The target is a DUF433 domain-containing protein from Nostocales, possibly just one domain of it. Its binding site spans helices and loops and combines nonpolar side chains with acidic ones.

Target sequence: MTLKELEQQLLALSPGEKLQAIHLLAQSLGNHWQGIEKTPRVSGGEACIAKTRIPVWVLVEARRLGYSDADLLTSYPTITATDLANAWVYAEAHPDEIELAIERNEVA

The binder is a 124-residue nanobody with this starting sequence: EVQLVESGGGVVQPGGSLRLSCAASGFPIILYALYWYRQAAGIERELIASIEVFDKTYYVDSVKGRFTISRDNSENTMYLQMNSLRAEDTGLYYCTAIRSLPGPPAGRPRPRYWGQGTLVTVSS

A model of the two together, with the target as the first chain:
């Protein structure tokens, strides 16, 4: 079955059904988020800014401590404002994953 | 694996300078308050300097103006620049870290991890 064969059925969904389909498809893609990667040998496989060892949860927790985007870019000069924006979008889409990662770090 | 590794110690004459490093692995120092302690022979470890999130610093009077604590979050390393060294600065220097949490400081955990220390000897 091809996407072209499903197109009319997908477009005929109610708004609520379309949202459910989007969530299902996003879940099935796993780690295909723009600028964010999960690599098994990097930070235990946690979601990181692509090509770095900087986990998204670290950036989220730093923001909760009061770090601004400018503060984070100063602290991590190898990443860009676009990298941070991608991390924030990822965190909004995966709140339970990020909160679990933060909780695991509290004992350190 | 969580580790703190101190380095940069050595033998130096009075008035000299040393730069100590505290390299952290297994946790991101950006989220931590960081501390330097020293231990002279026969004395308990004493806090000498600290750096909080947003680089708020503290120094004991005996080192104020001579020592500067700093950190590089991207290298996950803290530093202690020691200038105008005196014989009484001789000792083992340790670093440690305490997780910074949102909200009041009550109930914060004690430091759990210490390095092996780096020896500083100031002698003529």
């Amino acid at each position: 079955m091809t996407l072209k064969e499903l197109e009319q059925q997908l477009l005929a969904l109610s708004p609520g059904e379309k949202l459910q389909a989007i969530h299902l498809l996003a879940q099935s893609l796993g780690n295909h988020w723009q600028g964010i990667e999960k690599t098994p040998r990097v930070s235990g496989g946690e979601a990181c800014i692509a090509k770095t060892r900087i986990p998204v949860w670290v950036l989220v927790e730093a923001r909760r401590l009061g770090y601004s985007d400018a503060d984070l870019l100063t602290s991590y000069p190898t990443i860009t404002a676009t990298d941070l924006a991608n991390a924030w979008v990822y965190a909004e889409a995966h709140p339970d994953e990020i909160e679990l990662a933060i909780e695991r770090n509290e004992v350190a | 694996e969580v580790q703190l590794v101190e380095s940069g110690g050595g033998v130096v004459q009075p008035g000299g300078s040393l730069r100590l490093s505290c390299a952290a692995s297994g946790f991101p120092i950006i989220l931590y308050a960081l501390y330097w302690y020293r231990q002279a022979a026969g004395i308990e470890r004493e806090l000498i300097a600290s750096i909080e999130v947003f680089d708020k610093t503290y120094y004991v009077d005996s080192v104020k103006g001579r020592f500067t604590i700093s950190r590089d979050n991207s290298e996950n390393t803290m530093y202690l620049q020691m200038n105008s060294l005196r014989a009484e600065d001789t000792g083992l220097y340790y670093c440690t870290a305490i997780r910074s949490l949102p909200g009041p400081p009550a109930g914060r955990p004690r430091p759990r991890y210490w390095g092996q220390g780096t020896l500083v000897t100031v002698s003529s």

All structures and binding effects described here are computational predictions, not measurements. Numbering is sequential along each chain and follows no antibody scheme. Each candidate is a mutation of the binder, compared with the parent sequence, meaning the best design so far.

## Candidate 1: R99I

The binder's Arg99, in CDR3, forms a salt bridge with target Glu61. True or false: R99I makes the nanobody a weaker binder?

Prediction: True, its computed binding becomes far weaker. The variant cannot be placed reliably on the target, probably because isoleucine has no charge to pair with Glu61.

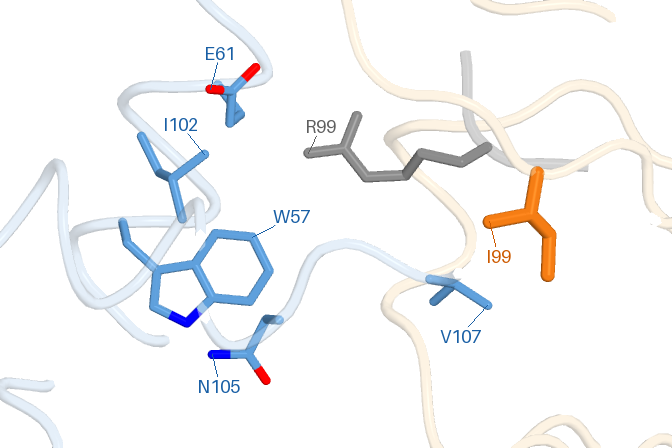
R99I is shown near target Trp57, Glu61, Ile102, Asn105 and Val107, with the old side chain gray, the new one orange and target residues blue. The close-ups each come from a single predicted structure, whose polar contacts are dashed; the text counts only contacts that most of the models share.

## Candidate 2: R99S

R99S replaces the same partner of target Glu61 with a small polar residue. How does this variant compare with the parent sequence in affinity?

Prediction: Its expected affinity falls far short. No dependable binding arrangement emerges. Serine can form hydrogen bonds, but the position seems to need arginine's reach and charge, so Arg99 stays.

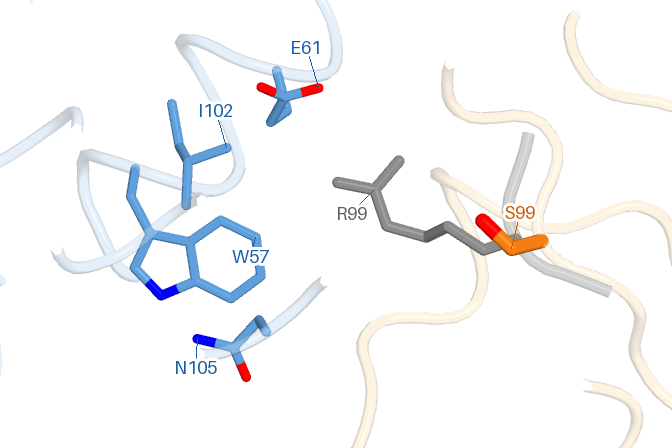
R99S is shown with target Trp57, Glu61, Ile102 and Asn105.

## Candidate 3: Y32R

The binder's Tyr32, in CDR1, only grazes target Asn105 and Ala108. How would Y32R change the interaction?

Prediction: It is expected to weaken it, and Tyr32 stays. Arg32 makes no lasting target contact. Elsewhere, binder Arg71 gains a hydrogen bond to target Tyr67, while binder Ser74 and Tyr113 lose their packing against target Tyr76 and Ala108, respectively. The cost may therefore be indirect.

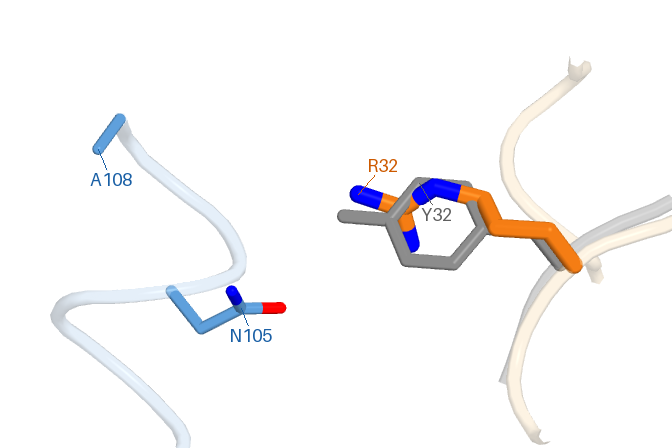
Y32R is shown with target Asn105 and Ala108.

## Candidate 4: P28S

The binder's Pro28, in CDR1, rests against target Trp57 and Val58. What is the verdict on P28S?

Prediction: Highly detrimental to modelled binding, so it is set aside. The nanobody's placement becomes uncertain. A small polar serine probably covers this hydrophobic patch less well than the proline ring.

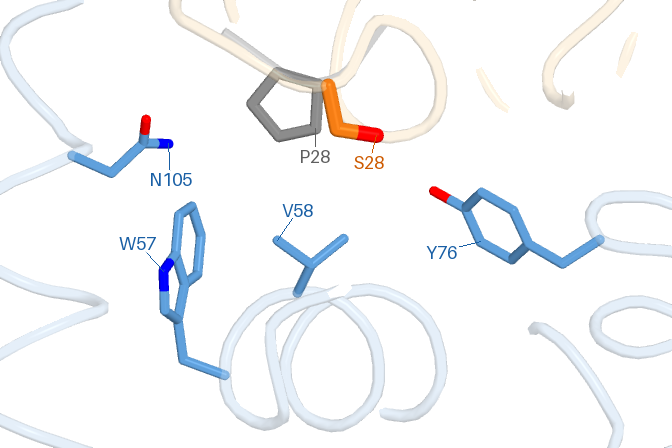
The P28S variant is laid onto the parent's pose, with target Trp57, Val58, Tyr76 and Asn105.

## Candidate 5: L31E

The binder's Leu31, in CDR1, nestles among target Trp57, Val58, Glu61, Ala62 and Leu65. Would you keep the L31E variant or drop it?

Prediction: Drop it; predicted binding suffers badly. No convincing complex forms. Glutamate would bring a negative charge into largely nonpolar surroundings, where target Glu61 may also repel it.

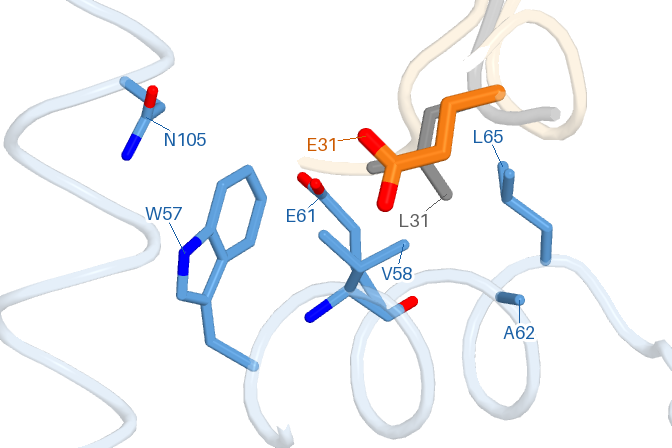
L31E is shown with target Trp57, Val58, Glu61, Ala62, Leu65 and Asn105.

## Candidate 6: F54L

The binder's Phe54, in CDR2, lies against target Leu65, Gly66 and Tyr67. True or false: F54L weakens binding?

Prediction: False, modelled binding becomes much stronger, and F54L joins the parent sequence. Leu54 touches target Gly66, Tyr67 and Asp71, leaves Leu65, and makes a backbone hydrogen bond to Tyr67. Binder Arg71 also gains a hydrogen bond to that tyrosine. The smaller side chain may let CDR2 settle where these bonds can form.

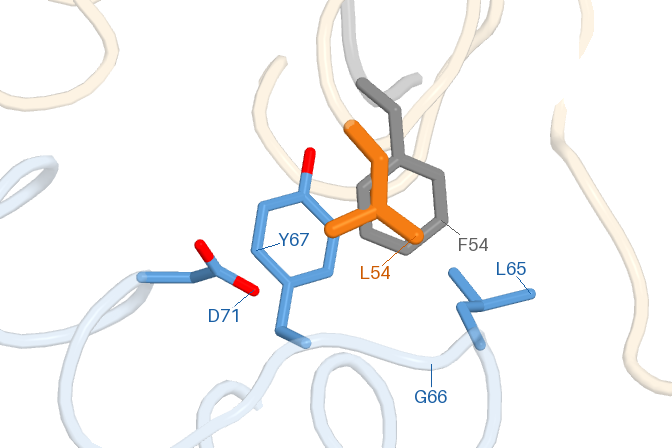
F54L is shown with target Leu65, Gly66, Tyr67 and Asp71.

## Candidate 7: L31K

L31K puts a positive charge where binder Leu31 meets target Glu61 and its nonpolar neighbours. How does its affinity compare with that of the parent sequence?

Prediction: Its computed affinity is far lower, and Leu31 stays. The variant has no well-defined position on the target. Any attraction to Glu61 apparently fails to repay the cost of burying a charge.

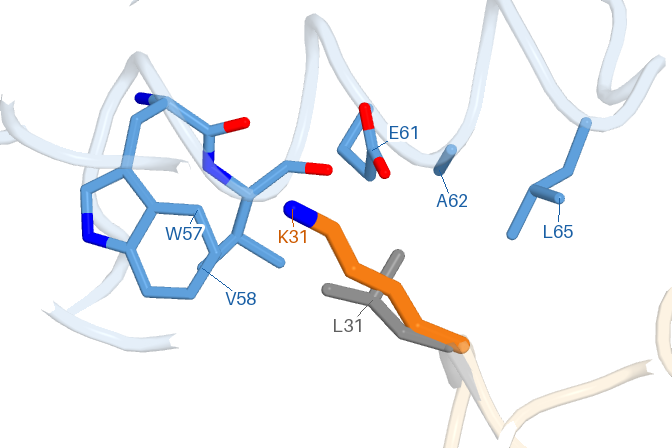
The L31K variant is laid onto the parent's pose, with target Trp57, Val58, Glu61, Ala62 and Leu65.

## Candidate 8: R112L

The binder's Arg112, in CDR3, has no persistent contact with the target. How would R112L change the interaction?

Prediction: It likely wouldn't change modelled binding, so the parent sequence keeps Arg112. Leu112 does not engage the target either, which probably explains why losing the charge matters so little.

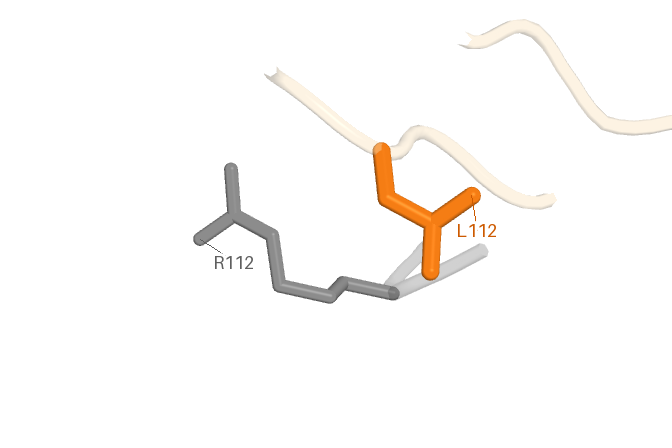
R112L is shown with the parent laid onto the new pose and no target residue close enough to draw.

## Candidate 9: L31N

L31N places a neutral polar group of similar size where binder Leu31 contacts target Trp57, Val58, Glu61, Ala62 and Leu65. What is the verdict?

Prediction: Strongly detrimental to computed binding, so it is not adopted. Asn31 hydrogen-bonds to target Glu61 and the backbone of Val58, but packs only against Glu61 and Leu65. The new bonds seem a poor exchange for the lost hydrophobic contact.

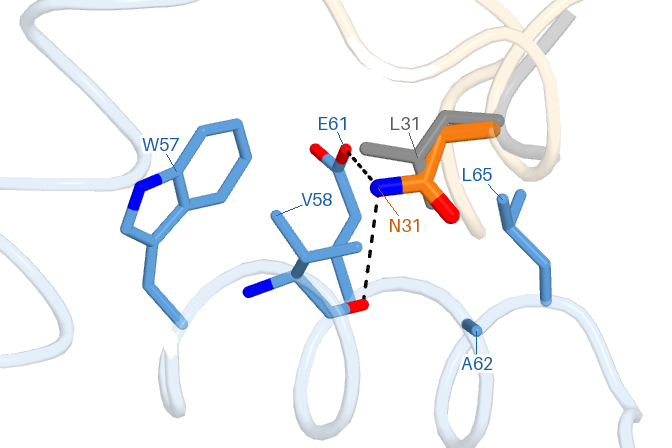
L31N is shown with target Trp57, Val58, Glu61, Ala62 and Leu65.

## Candidate 10: P28W

P28W puts a large aromatic side chain where binder Pro28 touches target Trp57 and Val58. Would you keep this variant or drop it?

Prediction: Keep it; predicted binding improves, and the parent sequence now carries P28W and F54L. Trp28 retains both contacts and also reaches target Arg53, Ile54, Pro55 and Tyr76. Its broad ring probably buries surface that proline leaves exposed.

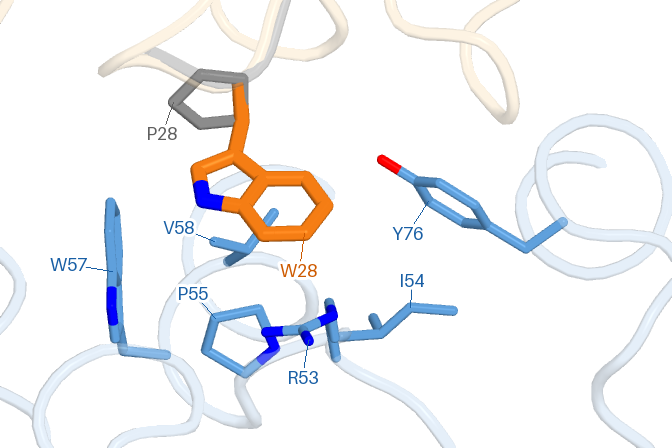
P28W is shown with target Arg53, Ile54, Pro55, Trp57, Val58 and Tyr76.

## Candidate 11: L31F

L31F keeps binder position 31 hydrophobic but enlarges it, where leucine lies along the target helix from Trp57 to Leu65. True or false: this makes a weaker binder?

Prediction: True, it is expected to bind more weakly, and Leu31 stays. Phe31 touches the same target residues, but binder Trp28 loses contact with target Arg53, and binder Ser100 with target Leu65. The extra bulk may nudge neighbouring parts of the interface apart.

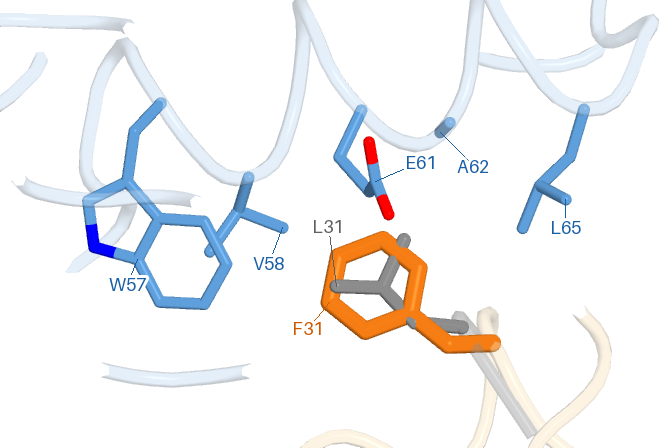
L31F is shown with target Trp57, Val58, Glu61, Ala62 and Leu65.

## Candidate 12: W28D

The binder's Trp28 covers target Arg53, Ile54, Pro55, Trp57, Val58 and Tyr76. How does the W28D variant compare with the parent sequence?

Prediction: It falls short in modelled affinity, so Trp28 stays. Asp28 touches only target Val58. A short, charged side chain appears ill suited to this wide, mostly nonpolar patch.

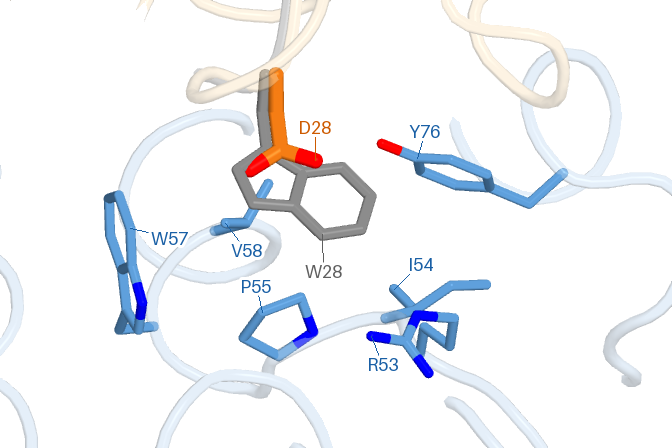
W28D is shown with target Arg53, Ile54, Pro55, Trp57, Val58 and Tyr76.

## Candidate 13: L31W

The binder's Leu31 sits against target Trp57, Val58, Glu61, Ala62 and Leu65. How would L31W change the interaction?

Prediction: It is expected to weaken it greatly, and the parent sequence stands. No trustworthy bound structure results. Tryptophan is probably too large for the space, consistent with the milder penalty for phenylalanine.

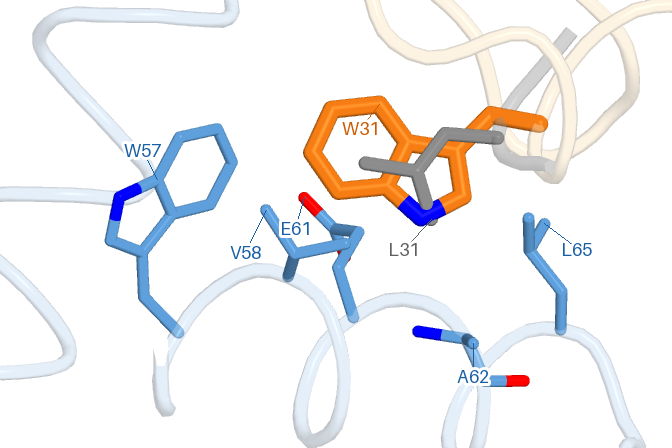
L31W is shown with target Trp57, Val58, Glu61, Ala62 and Leu65.

## Candidate 14: P105R

The binder's Pro105, in CDR3, makes no sustained contact with the target. What is the verdict on P105R?

Prediction: Beneficial to computed binding, and it joins P28W and F54L in the parent sequence. Arg105 forms salt bridges with target Glu61 and Glu106. Binder Arg99 and Pro102 gain packing against Glu61, and binder Leu101 against Glu106. These gains likely outweigh the repulsion between Arg105 and nearby target Arg64.

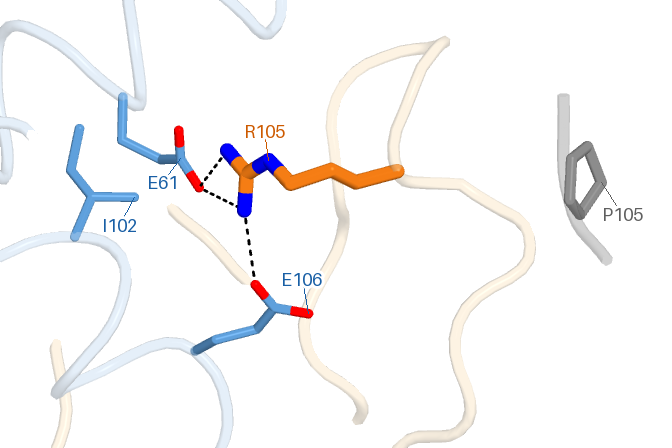
P105R is shown with the parent laid onto the new pose, beside target Glu61, Ile102 and Glu106.

## Candidate 15: I30Y

The binder's Ile30, in CDR1, fits against target Ala62, Tyr67 and Tyr76, with a backbone hydrogen bond to Tyr67. Would you keep the I30Y variant or drop it?

Prediction: Drop it; modelled binding suffers severely. How the variant would sit on the target is unclear. Tyrosine's longer ring may crowd a recess that isoleucine already fills.

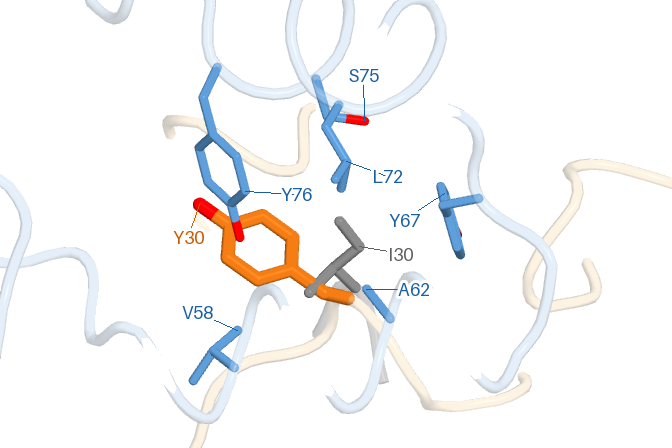
The I30Y variant is laid onto the parent's pose, with target Val58, Ala62, Tyr67, Leu72, Ser75 and Tyr76.

## Candidate 16: V53F

The binder's Val53, in CDR2, leans on target Tyr67. True or false: V53F weakens binding?

Prediction: False; predicted binding barely shifts, and Val53 stays. Phe53 touches target Leu65 as well as Tyr67, and binder Tyr32 gains a hydrogen bond to the backbone of target Ala108. However, binder Leu31 and Arg99 lose packing against target Leu65 and Glu61, respectively. The gains and losses may cancel.

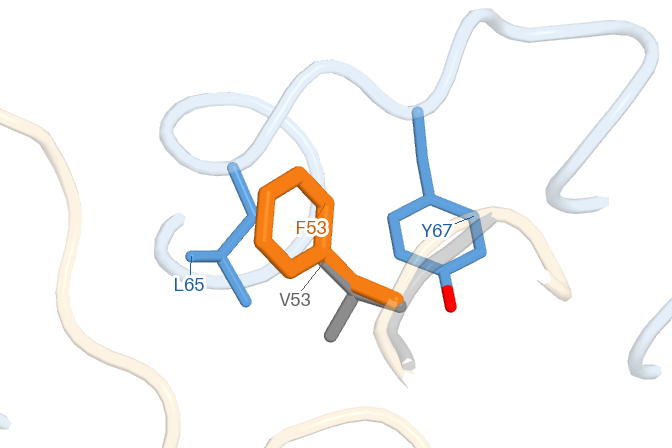
V53F is shown with target Leu65 and Tyr67.

## Which design ranks highest?

The best design carries P28W, F54L and P105R. It is predicted to bind far better than the starting nanobody, and its interface is modelled with confidence.

Its sequence is: EVQLVESGGGVVQPGGSLRLSCAASGFWIILYALYWYRQAAGIERELIASIEVLDKTYYVDSVKGRFTISRDNSENTMYLQMNSLRAEDTGLYYCTAIRSLPGPRAGRPRPRYWGQGTLVTVSS

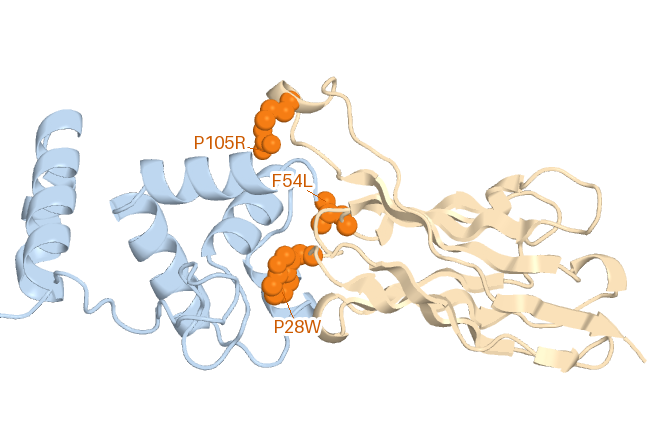
The whole final complex is shown with the target pale blue, the binder pale orange and the side chains that differ from the start as orange spheres.

## What does this target want from a binder?

The predictions favor hydrophobic CDR1 side chains, each sized for its spot. Binder position 28 does best with a broad tryptophan over the patch around target Trp57 and Val58. Positions 30 and 31 favor compact isoleucine and leucine. In CDR2, leucine suits position 54 better than phenylalanine, beside target Tyr67. The binder's framework residues Asn73 and Ser74 hydrogen-bond to target Ser75, though no candidate tests them.

In CDR3, the predictions favor long, positive side chains: binder Arg99 pairs with target Glu61, and binder Arg105 with both Glu61 and Glu106. The mutations tried at binder positions 53 and 112 make little computed difference.

The predictions argue against giving up the binder's Arg99, small polar or acidic residues at position 28, tyrosine at position 30, and charged, polar or aromatic residues at position 31.